Nanobody variants against a phage gp6-like head-tail connector protein

The target is a phage gp6-like head-tail connector protein from Eubacteriales; the sequence shown may be one domain of it.

Target sequence: MRTIKELEDLLDWTNNEEYQDLMRRKRIYLSAPDIDTYTELQALALAIYSDAKFAFSCNDITLEELHSVQEHILSGLWRYHE

Starting nanobody, numbered sequentially along the chain: EVQLVESGGGLVQPGGSLRLSCTTSTSIFSLMVLGWYRQAPGKQRELVASITSDGRTRYADSMKGRFTISRDNARNTVFLEMNNLTTEDTAVYYCNADRISRENEIEEYWGQGTQVTVSS

Backbone model:
């Protein structure tokens, strides 16, 4: 199974503005969670997840790798409920 | 509970066109990623197209140029316009929706499917 770094490279996510925006905004959100930012990040995370799901459907990544990316993308978002 | 209802399938001649619709009553439709899949007899279910909440689309390579996915958030409906159909497009077409649950997990919903048959 490839690492998250390797999967980011395969999916060309270093050049994906939506993915970079998700990661940047998530870092800020984790320091000061609020409901409006959480909702926006959920929508963005779901869009990025759909790209990974599409890659899985094309056999570019495995099911295990899709789940790994899913966990990576969603990590930290539930902190609003703390 | 999210329920997806497909319509618009049927019998069409090669070269013909169909428009599939998938409707739900959920208030969170505008937050979901929608998709169309199909399954021909004896084959695995395959992705046809997907559309994000902000309207970004993806198509399987074999459908690109012939099929168009779109969504109408005001009517809670996602569409698949299929043009220049061939017998290889014969399948049951399924509507799919993804959301993030309160438990911060992906929830996946499926319709019961609509039959598309392309035959002369």
């Amino acid at each position: 199974m490839r690492t998250i770094k390797e999967l980011e490279d395969l999916l060309d996510w270093t050049n994906n503005e939506e993915y970079q925006d998700l990661m940047r905004r998530k870092r800020i959100y984790l320091s000061a969670p609020d409901i409006d930012t959480y909702t926006e990040l959920q929508a963005l995370a779901l869009a990025i997840y759909s790209d990974a799901k599409f890659a899985f459907s094309c056999n570019d990544i495995t099911l295990e790798e899709l789940h790994s990316v899913q966990e990576h993308i969603l990590s930290g978002l539930w902190r609003y409920h703390e | 509970e999210v329920q997806l209802v497909e319509s618009g399938g049927g019998l069409v001649q090669p070269g013909g066109s169909l428009r599939l619709s998938c409707t739900t009553s959920t208030s969170i439709f505008s937050l979901m990623v929608l998709g169309w899949y199909r399954q021909a007899p004896g084959k695995q279910r395959e992705l046809v197209a997907s559309i994000t909440s902000d309207g970004r689309t993806r198509y399987a390579d074999s459908m690109k140029g012939r099929f168009t996915i779109s969504r109408d958030n005001a009517r809670n409906t996602v569409f698949l316009e299929m043009n220049n159909l061939t017998t290889e497009d014969t399948a049951v077409y399924y509507c799919n929706a993804d959301r993030i649950s309160r438990e911060n997990e992906i929830e996946e919903y499926w319709g019961q499917g609509t039959q598309v048959t392309v035959s002369s």

The structures, contacts and binding effects described here were all computed with a structure prediction model, not measured, and real binding may differ.

1. The first variant carried R99W + N104V, both in CDR3 of the binder. R99 made only slight contact with the target's L46. N104 hydrogen-bonded to the backbone of the target's L74 and lay against L77 and W78. The variant was predicted to bind about as well as the parent sequence, which stayed unchanged. W99 still only grazed L46, while V104 gave up the hydrogen bond and rested on Y38, L74, L77 and W78. Added nonpolar contact may have offset the lost polar one.

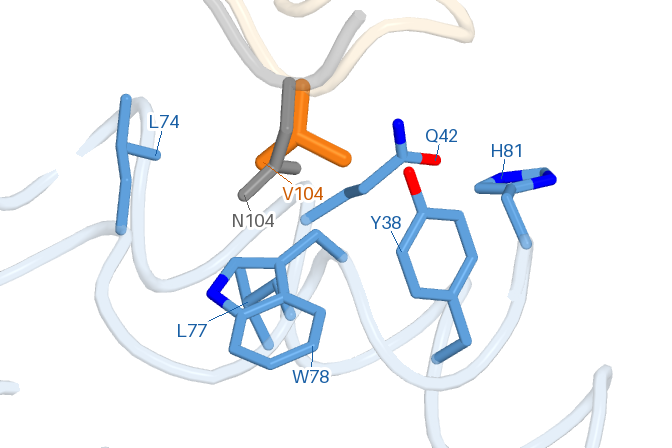
Close-up of N104V near target residues Y38, L74, L77 and W78, with the old side chain in gray, the new one in orange and the target's residues in blue. The close-ups each come from a single predicted structure, whose polar contacts are dashed; some don't hold up in repeat predictions, and the text doesn't count them.

2. The next variant changed three CDR3 residues, I100Y + R102G + E103G. I100 sat against the target's Q42, L46 and L74; R102 made slight contact with H81, and E103 had no steady contact. This variant was predicted to bind worse, so none of its edits were carried forward. Y100 kept all of the isoleucine's neighbors and added L77, so lost contact at 100 does not explain the result. The two glycines may have made the loop too flexible, though the edits were not tested apart.

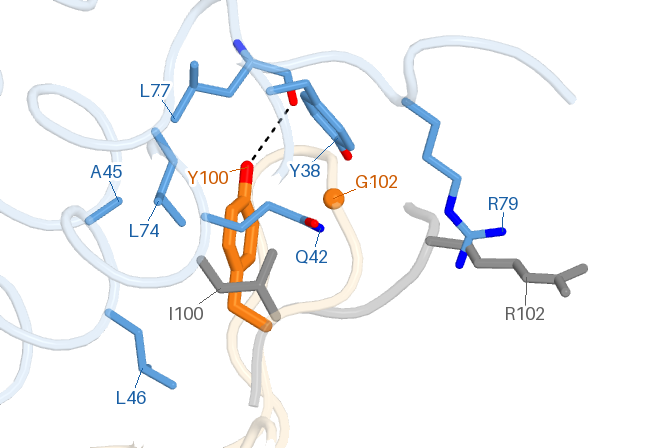
Close-up of I100Y and R102G near target residues Q42, L46, L74 and L77.

3. R56Y + D98L + I100S spanned CDR2 and CDR3. In the parent sequence, R56 formed salt bridges with the target's E18 and D51 and hydrogen-bonded to the backbone of A47. D98 formed a salt bridge with K53, and I100 filled its nonpolar spot by Q42, L46 and L74. The variant was predicted to bind worse and was set aside. Y56 found no steady partner, L98 moved onto Y49, and S100 kept only a hydrogen bond to Q42. Losing a positive charge beside two acids and a nonpolar side chain beside two leucines probably both hurt, but their shares cannot be separated.

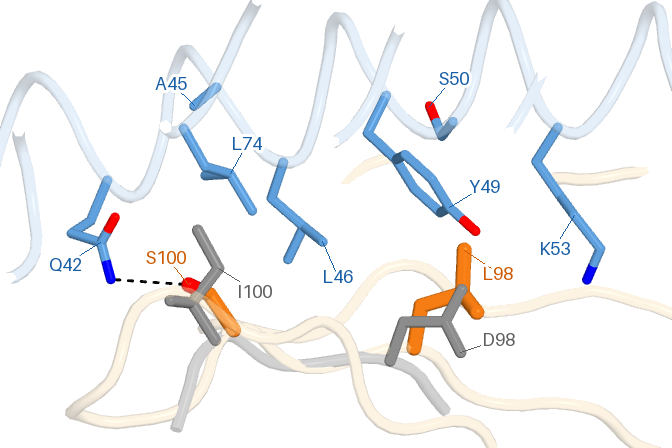
Close-up of D98L and I100S near target residues Q42, L46, Y49, K53 and L74.

4. R58K + I100Y paired a CDR2 edit with one in CDR3. R58 formed a salt bridge with the target's D51 and lay along F54, while I100 touched Q42, L46 and L74. This variant was predicted to bind far worse, and the parent sequence was kept. The model could not place the variant reliably on the target, so there are no new contacts to interpret and no sound way to say which edit mattered.

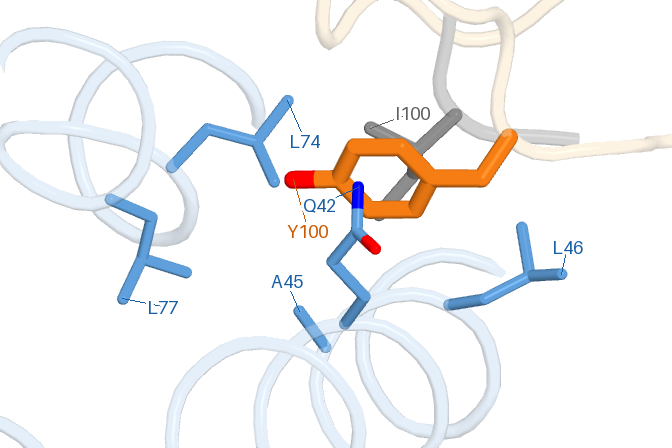
Close-up of I100Y near target residues Q42, L46, L74 and L77.

5. R56Y + R58K + N104G again combined CDR2 and CDR3. R56 bridged the target's E18 and D51, R58 paired with D51 and covered F54, and N104 bonded to the backbone of L74 beside L77 and W78. The variant was predicted to bind worse, leaving the parent sequence as it was. K58 reproduced the arginine's contacts, but Y56 had no steady contact and G104 only skimmed L74 and W78. The likelier causes are therefore the missing charge at 56 and the missing side chain at 104, alone or together.

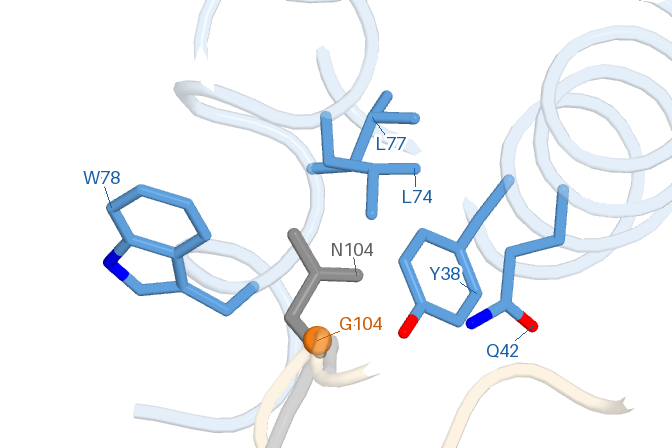
Close-up of N104G near target residues Y38, L74, L77 and W78.

6. D54E + S101L altered one residue in CDR2 and one in CDR3. D54 sat close to the target's E18, two negative charges facing each other, and S101 made slight contact with Q42. The variant was predicted to bind about as well as the parent sequence, which was retained. Neither E54 nor L101 held a steady contact. Glutamate keeps the negative charge of aspartate, so little relief from repulsion would be expected.

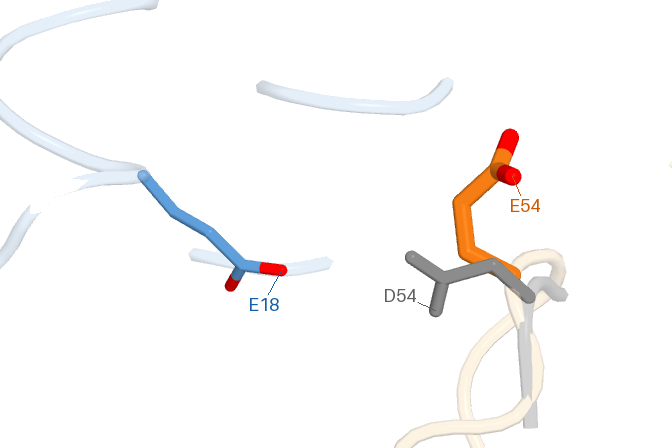
Close-up of D54E near target residue E18.

7. M32F + R99V + E108D touched CDR1 and two places in CDR3. M32 and R99 each made slight contact with the target's L46, whereas E108 formed a salt bridge with K53. The variant was predicted to bind worse and was not adopted. F32 lost its light contact and V99 kept its own, while D108 hardly reached K53. Aspartate has the same charge as glutamate on a shorter side chain, which may explain the weakened pairing.

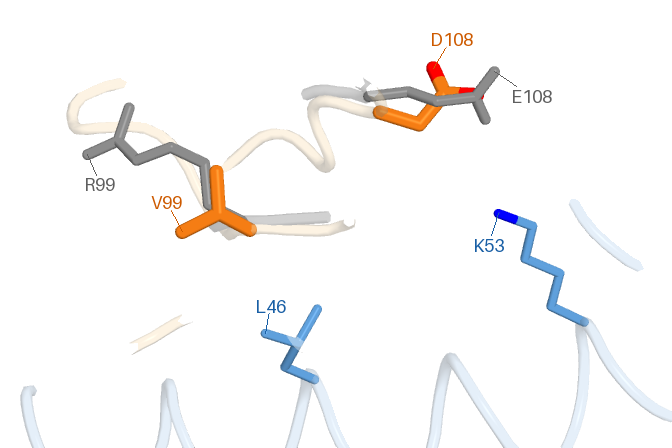
Close-up of R99V and E108D near target residues L46 and K53.

8. V33L + I106Y changed CDR1 and CDR3. V33 rested on the target's L46 and S50, and I106 on Y49, Q70 and L74. This variant was predicted to bind worse, so the parent sequence stood. L33 kept S50 but lost L46; Y106 kept Y49 and Q70 but lost L74. Elsewhere, the salt bridge from R56 to D51 disappeared. Both sites gave up contact with a leucine, a plausible cost, although the edits came as a pair.

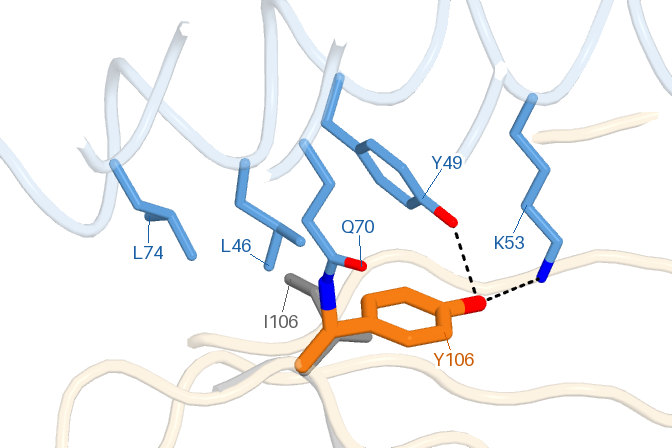
Close-up of I106Y near target residues Y49, Q70 and L74.

9. L31R + R99S + R102M changed CDR1 and CDR3. All three old residues were marginal: L31 and R99 made slight contact with the target's L46, and R102 with H81. The variant was predicted to bind better, and all three edits entered the parent sequence. R31 and S99 still only grazed L46. M102 covered Y38 and T39, and its backbone hydrogen-bonded to Y38. N104 also shifted, trading its bond to the backbone of L74 for bonds to Y38 and Q42. Methionine, being nonpolar, probably suits the aromatic Y38 better than a charged arginine, though the other edits may have contributed.

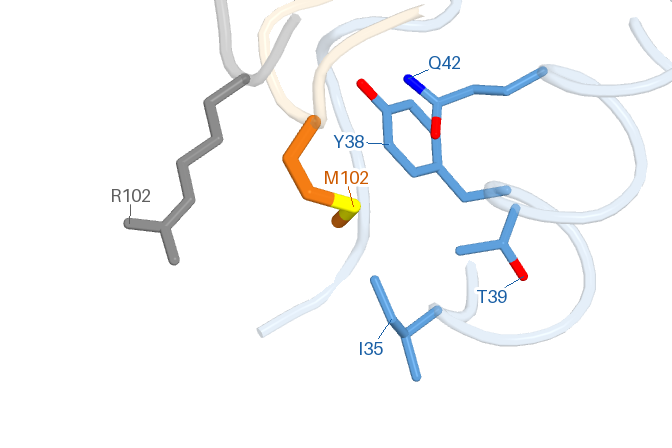
Close-up of R102M near target residues Y38, T39 and Q42.

10. S53V + S99I + I106H was built on that updated parent sequence. S53 in CDR2 had no steady contact, S99 in CDR3 touched the target's L46 lightly, and I106 lay among L46, Y49 and Q70. The variant was predicted to bind far worse and was dropped. The model gave no dependable placement, so its contacts cannot be read. Putting polar histidine where isoleucine met nonpolar neighbors is a reasonable suspect, but not an isolated one.

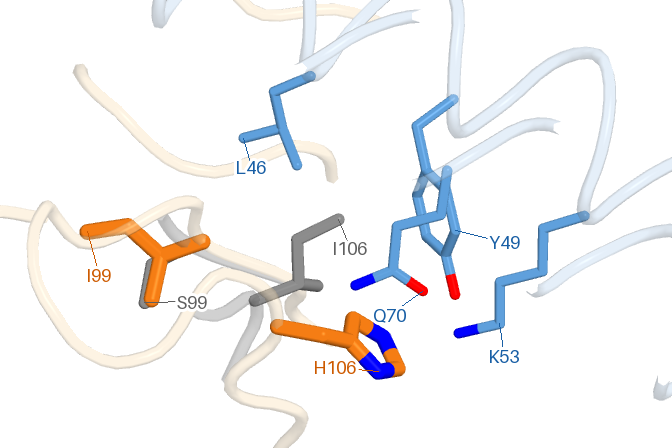
Close-up of S99I and I106H, with the variant laid onto the earlier design's pose, near target residues L46, Y49 and Q70.

11. T52V + R58K put two edits in CDR2. T52 sat against the target's A47; R58 formed a salt bridge with D51 and covered F54. The variant was predicted to bind better, and both edits joined the parent sequence. V52 still met A47, and K58 still paired with D51 and lay on F54. The listed contacts did not change, so they do not explain the gain. Valine's less polar side chain may suit A47 better, but that is only an inference.

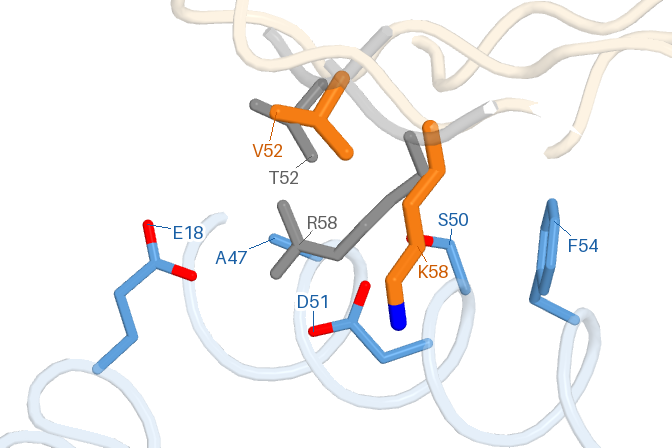
Close-up of T52V and R58K near target residues A47, D51 and F54.

12. R56Y + I100V + M102I returned to CDR2 and CDR3. R56 bridged the target's E18 and D51, I100 touched Q42 and L46, and M102 covered Y38 while its backbone bonded to the same residue. The variant was predicted to bind far worse, and the parent sequence was kept. Y56 lost its contacts, V100 kept Q42 but not L46, and I102 kept the backbone bond but not the packing. Loss of charge at 56 and of nonpolar contact at 100 and 102 could all have contributed.

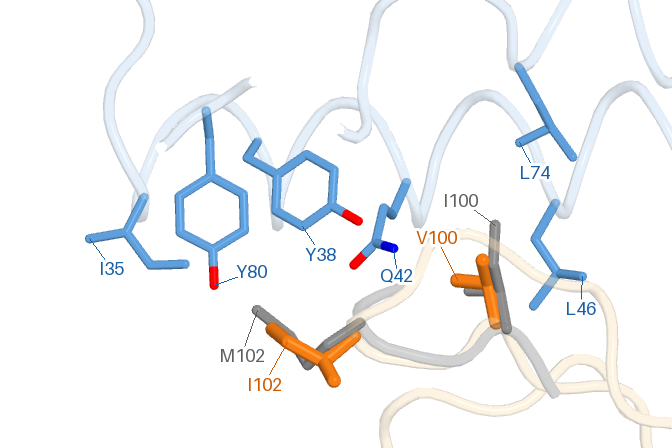
Close-up of I100V and M102I near target residues Y38, Q42 and L46.

13. D98L + S101L + E103G fell entirely within CDR3. D98 formed a salt bridge with the target's K53, the backbone of S101 hydrogen-bonded to Q42, and E103 had no steady contact. The variant was predicted to bind better, and its three edits were carried forward. L98 gave up the salt bridge and settled on Y49 and S50. L101 kept the backbone bond, and G103 made slight contact with Y38. N96 lost its hydrogen bond to K53. Nonpolar contact with aromatic Y49 may have outweighed the lost charge pairing, though the edits were tested only together.

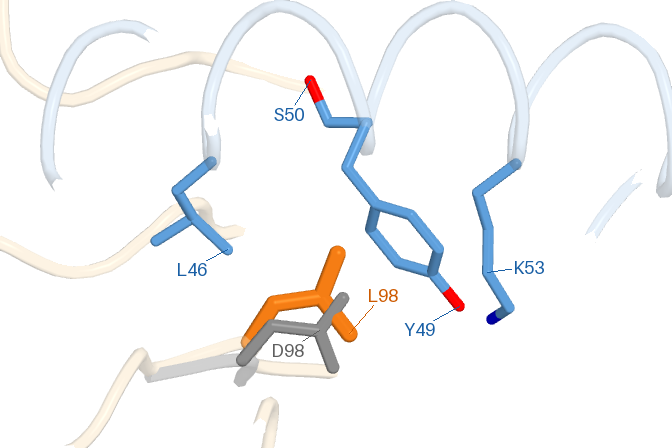
Close-up of D98L near target residues Y49, S50 and K53.

14. I100Y + M102G tested two CDR3 positions in the new parent sequence. I100 lay on the target's Q42 and L46, and M102 covered Y38 with a backbone bond to it. The variant was predicted to bind about equally well, so the parent sequence did not change. Y100 kept both contacts and added L74, while G102 only brushed Y38 and Q42. N104 lost its bonds to Y38 and Q42, but its backbone gained one to Q70. Gains and losses may have roughly balanced.

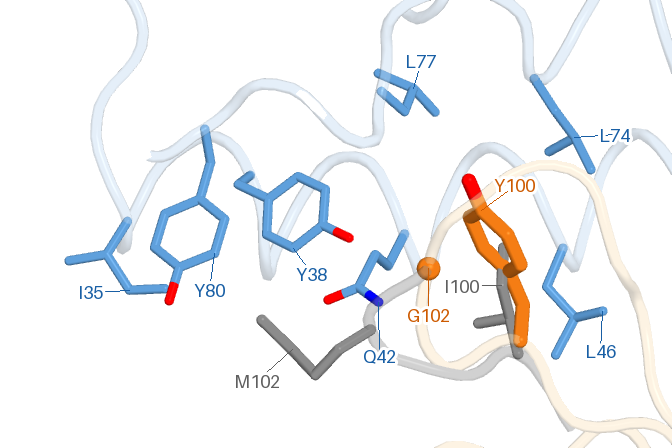
Close-up of I100Y and M102G near target residues Y38, Q42, L46 and L74.

15. R56Q + L101G joined a CDR2 edit to one in CDR3. R56 bridged the target's E18 and D51, and the backbone of L101 bonded to Q42. The variant was predicted to bind worse and was rejected. Q56 only grazed E18, while G101 preserved the backbone bond. Glutamine is polar but uncharged, so it cannot replace the salt bridges; this probably mattered, although an effect of glycine is not excluded.

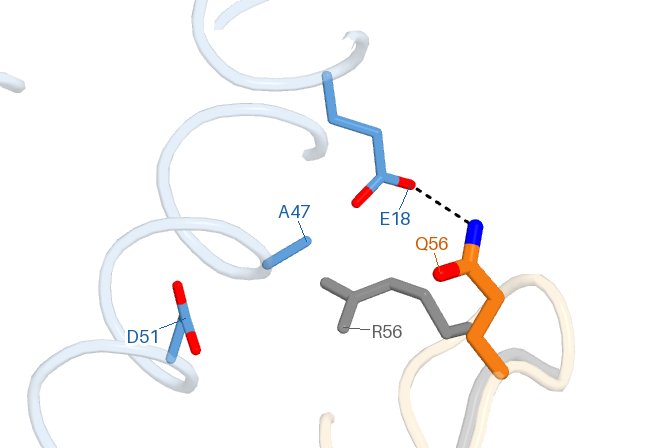
Close-up of R56Q near target residues E18, A47 and D51.

16. R56N + G103L again paired CDR2 with CDR3. R56 held the same two acids, and G103 made slight contact with the target's Y38. This variant was predicted to bind far worse, leaving the parent sequence in place. N56 had no steady contact, while L103 lightly touched Y38 and H81. Asparagine is both shorter than arginine and uncharged, which fits the loss of both salt bridges, but leucine at 103 may also have done harm.

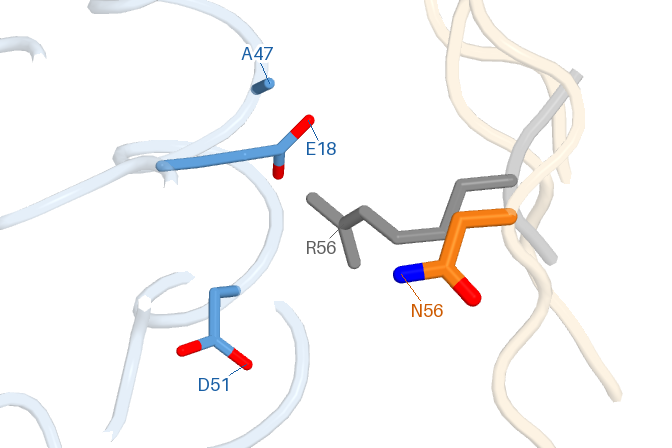
Close-up of R56N near target residues E18, A47 and D51.

17. K58Y + I100V + I106V changed one CDR2 and two CDR3 residues. K58 paired with the target's D51 and lay on F54, I100 touched Q42 and L46, and I106 touched L46, Y49 and Q70. The variant was predicted to bind far worse and was discarded. The model did not settle on a trustworthy placement. Tyrosine removes the charge facing D51, and each valine is smaller than isoleucine, but the prediction cannot rank these changes.

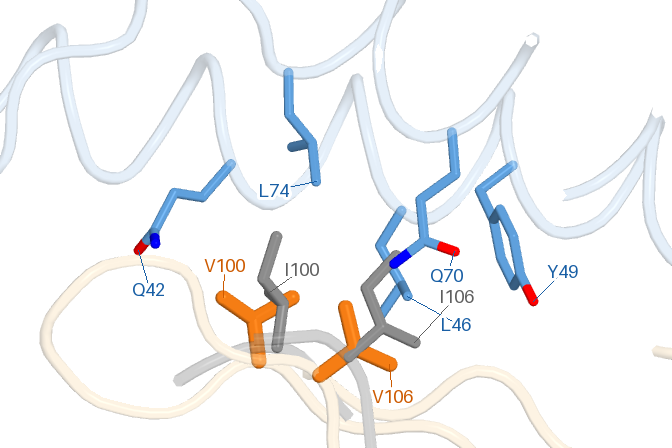
Close-up of I100V and I106V, with the variant laid onto the earlier design's pose, near target residues Q42, L46, Y49 and Q70.

18. L98Q + M102Q placed two glutamines in CDR3. L98 rested on the target's Y49 and S50, and M102 covered Y38 with a backbone bond to it. The variant was predicted to bind far worse, and the parent sequence remained. Q98 only skimmed L46, Y49 and K53, and Q102 only skimmed Y38 and H81. The hydrogen bonds from L101 and N104 vanished too. Polar side chains probably suited these two aromatic-lined spots poorly.

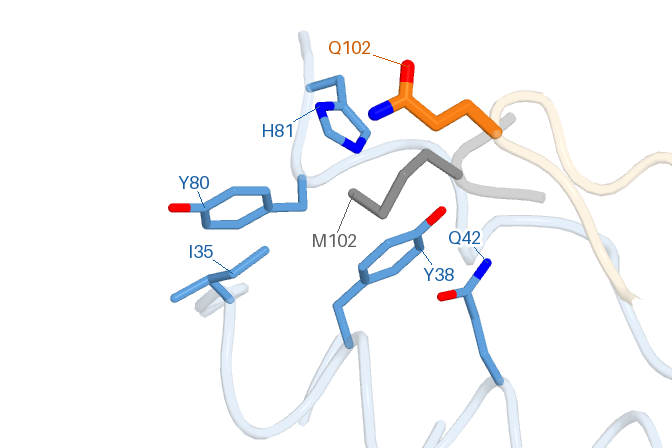
Close-up of M102Q near target residues Y38, Q42 and H81.

19. N104R + I106L altered two CDR3 residues. N104 hydrogen-bonded to the target's Y38 and Q42 and to the backbone of L77, and also touched L74. I106 lay on L46, Y49 and Q70. The variant was predicted to bind far worse and was not carried forward. R104 barely met W78. L106 kept Y49 and Q70 and exchanged L46 for L74. The larger, charged arginine probably could not replace asparagine's compact set of bonds, though I106L may have added to the loss.

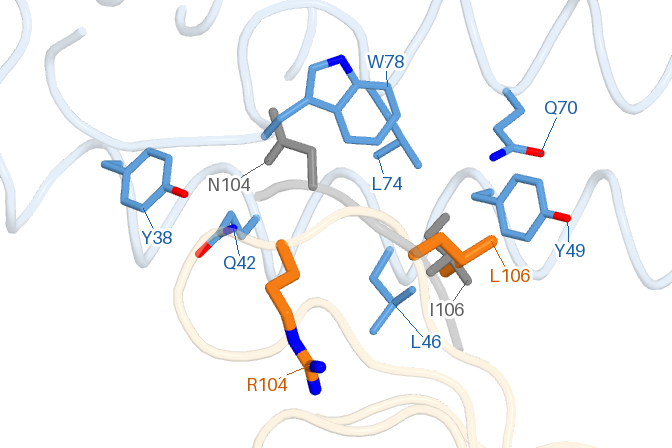
Close-up of N104R and I106L near target residues Y38, Q42, L46, Y49, L74 and W78.

The best design overall was the variant from paragraph 13, which carries L31R + T52V + R58K + D98L + R99S + S101L + R102M + E103G relative to the start. It was predicted to bind far better than the starting nanobody.

Final sequence: EVQLVESGGGLVQPGGSLRLSCTTSTSIFSRMVLGWYRQAPGKQRELVASIVSDGRTKYADSMKGRFTISRDNARNTVFLEMNNLTTEDTAVYYCNALSILMGNEIEEYWGQGTQVTVSS

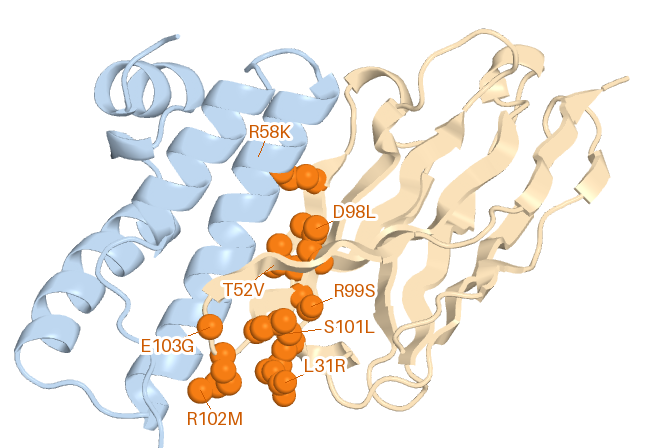
The whole final complex, with the target in pale blue, the binder in pale orange and the side chains that differ from the start shown as orange spheres.

What this target wants from a binder

The predictions favor a positive charge in CDR2 facing the target's E18 and D51. R56 is the clearest case: every variant that replaced it, with tyrosine, glutamine or asparagine, was predicted to bind worse or far worse, though always alongside other edits. At 58, lysine held the same contacts as arginine and was part of a gain; tyrosine appeared only in a failed combination. Valine at 52 is a sensible choice against A47.

In CDR3, the predictions favor nonpolar side chains over L46, Y49 and Y38. Isoleucine at 106 is the safest choice, since variants with tyrosine, histidine, valine or leucine there all fared worse. Isoleucine at 100 also looks sound: serine and valine appeared only in weaker variants, while tyrosine gave mixed results. Leucine at 98 took part in both a loss and a gain, but glutamine there coincided with a steep drop. Methionine at 102 came with a gain; isoleucine and glutamine accompanied large losses, and glycine was tolerated once.

Asparagine at 104 is worth keeping for its hydrogen bonds. Valine there was roughly neutral in the starting design, while glycine and arginine accompanied losses. E108 is best left as glutamate to reach K53, on the evidence of one combined variant.

The main things to avoid are uncharged residues at 56, polar ones at 98, 102 and 106, and a bulky charge at 104. Because every variant combined edits, these are well-supported leads rather than isolated effects, and single changes would be the natural next test.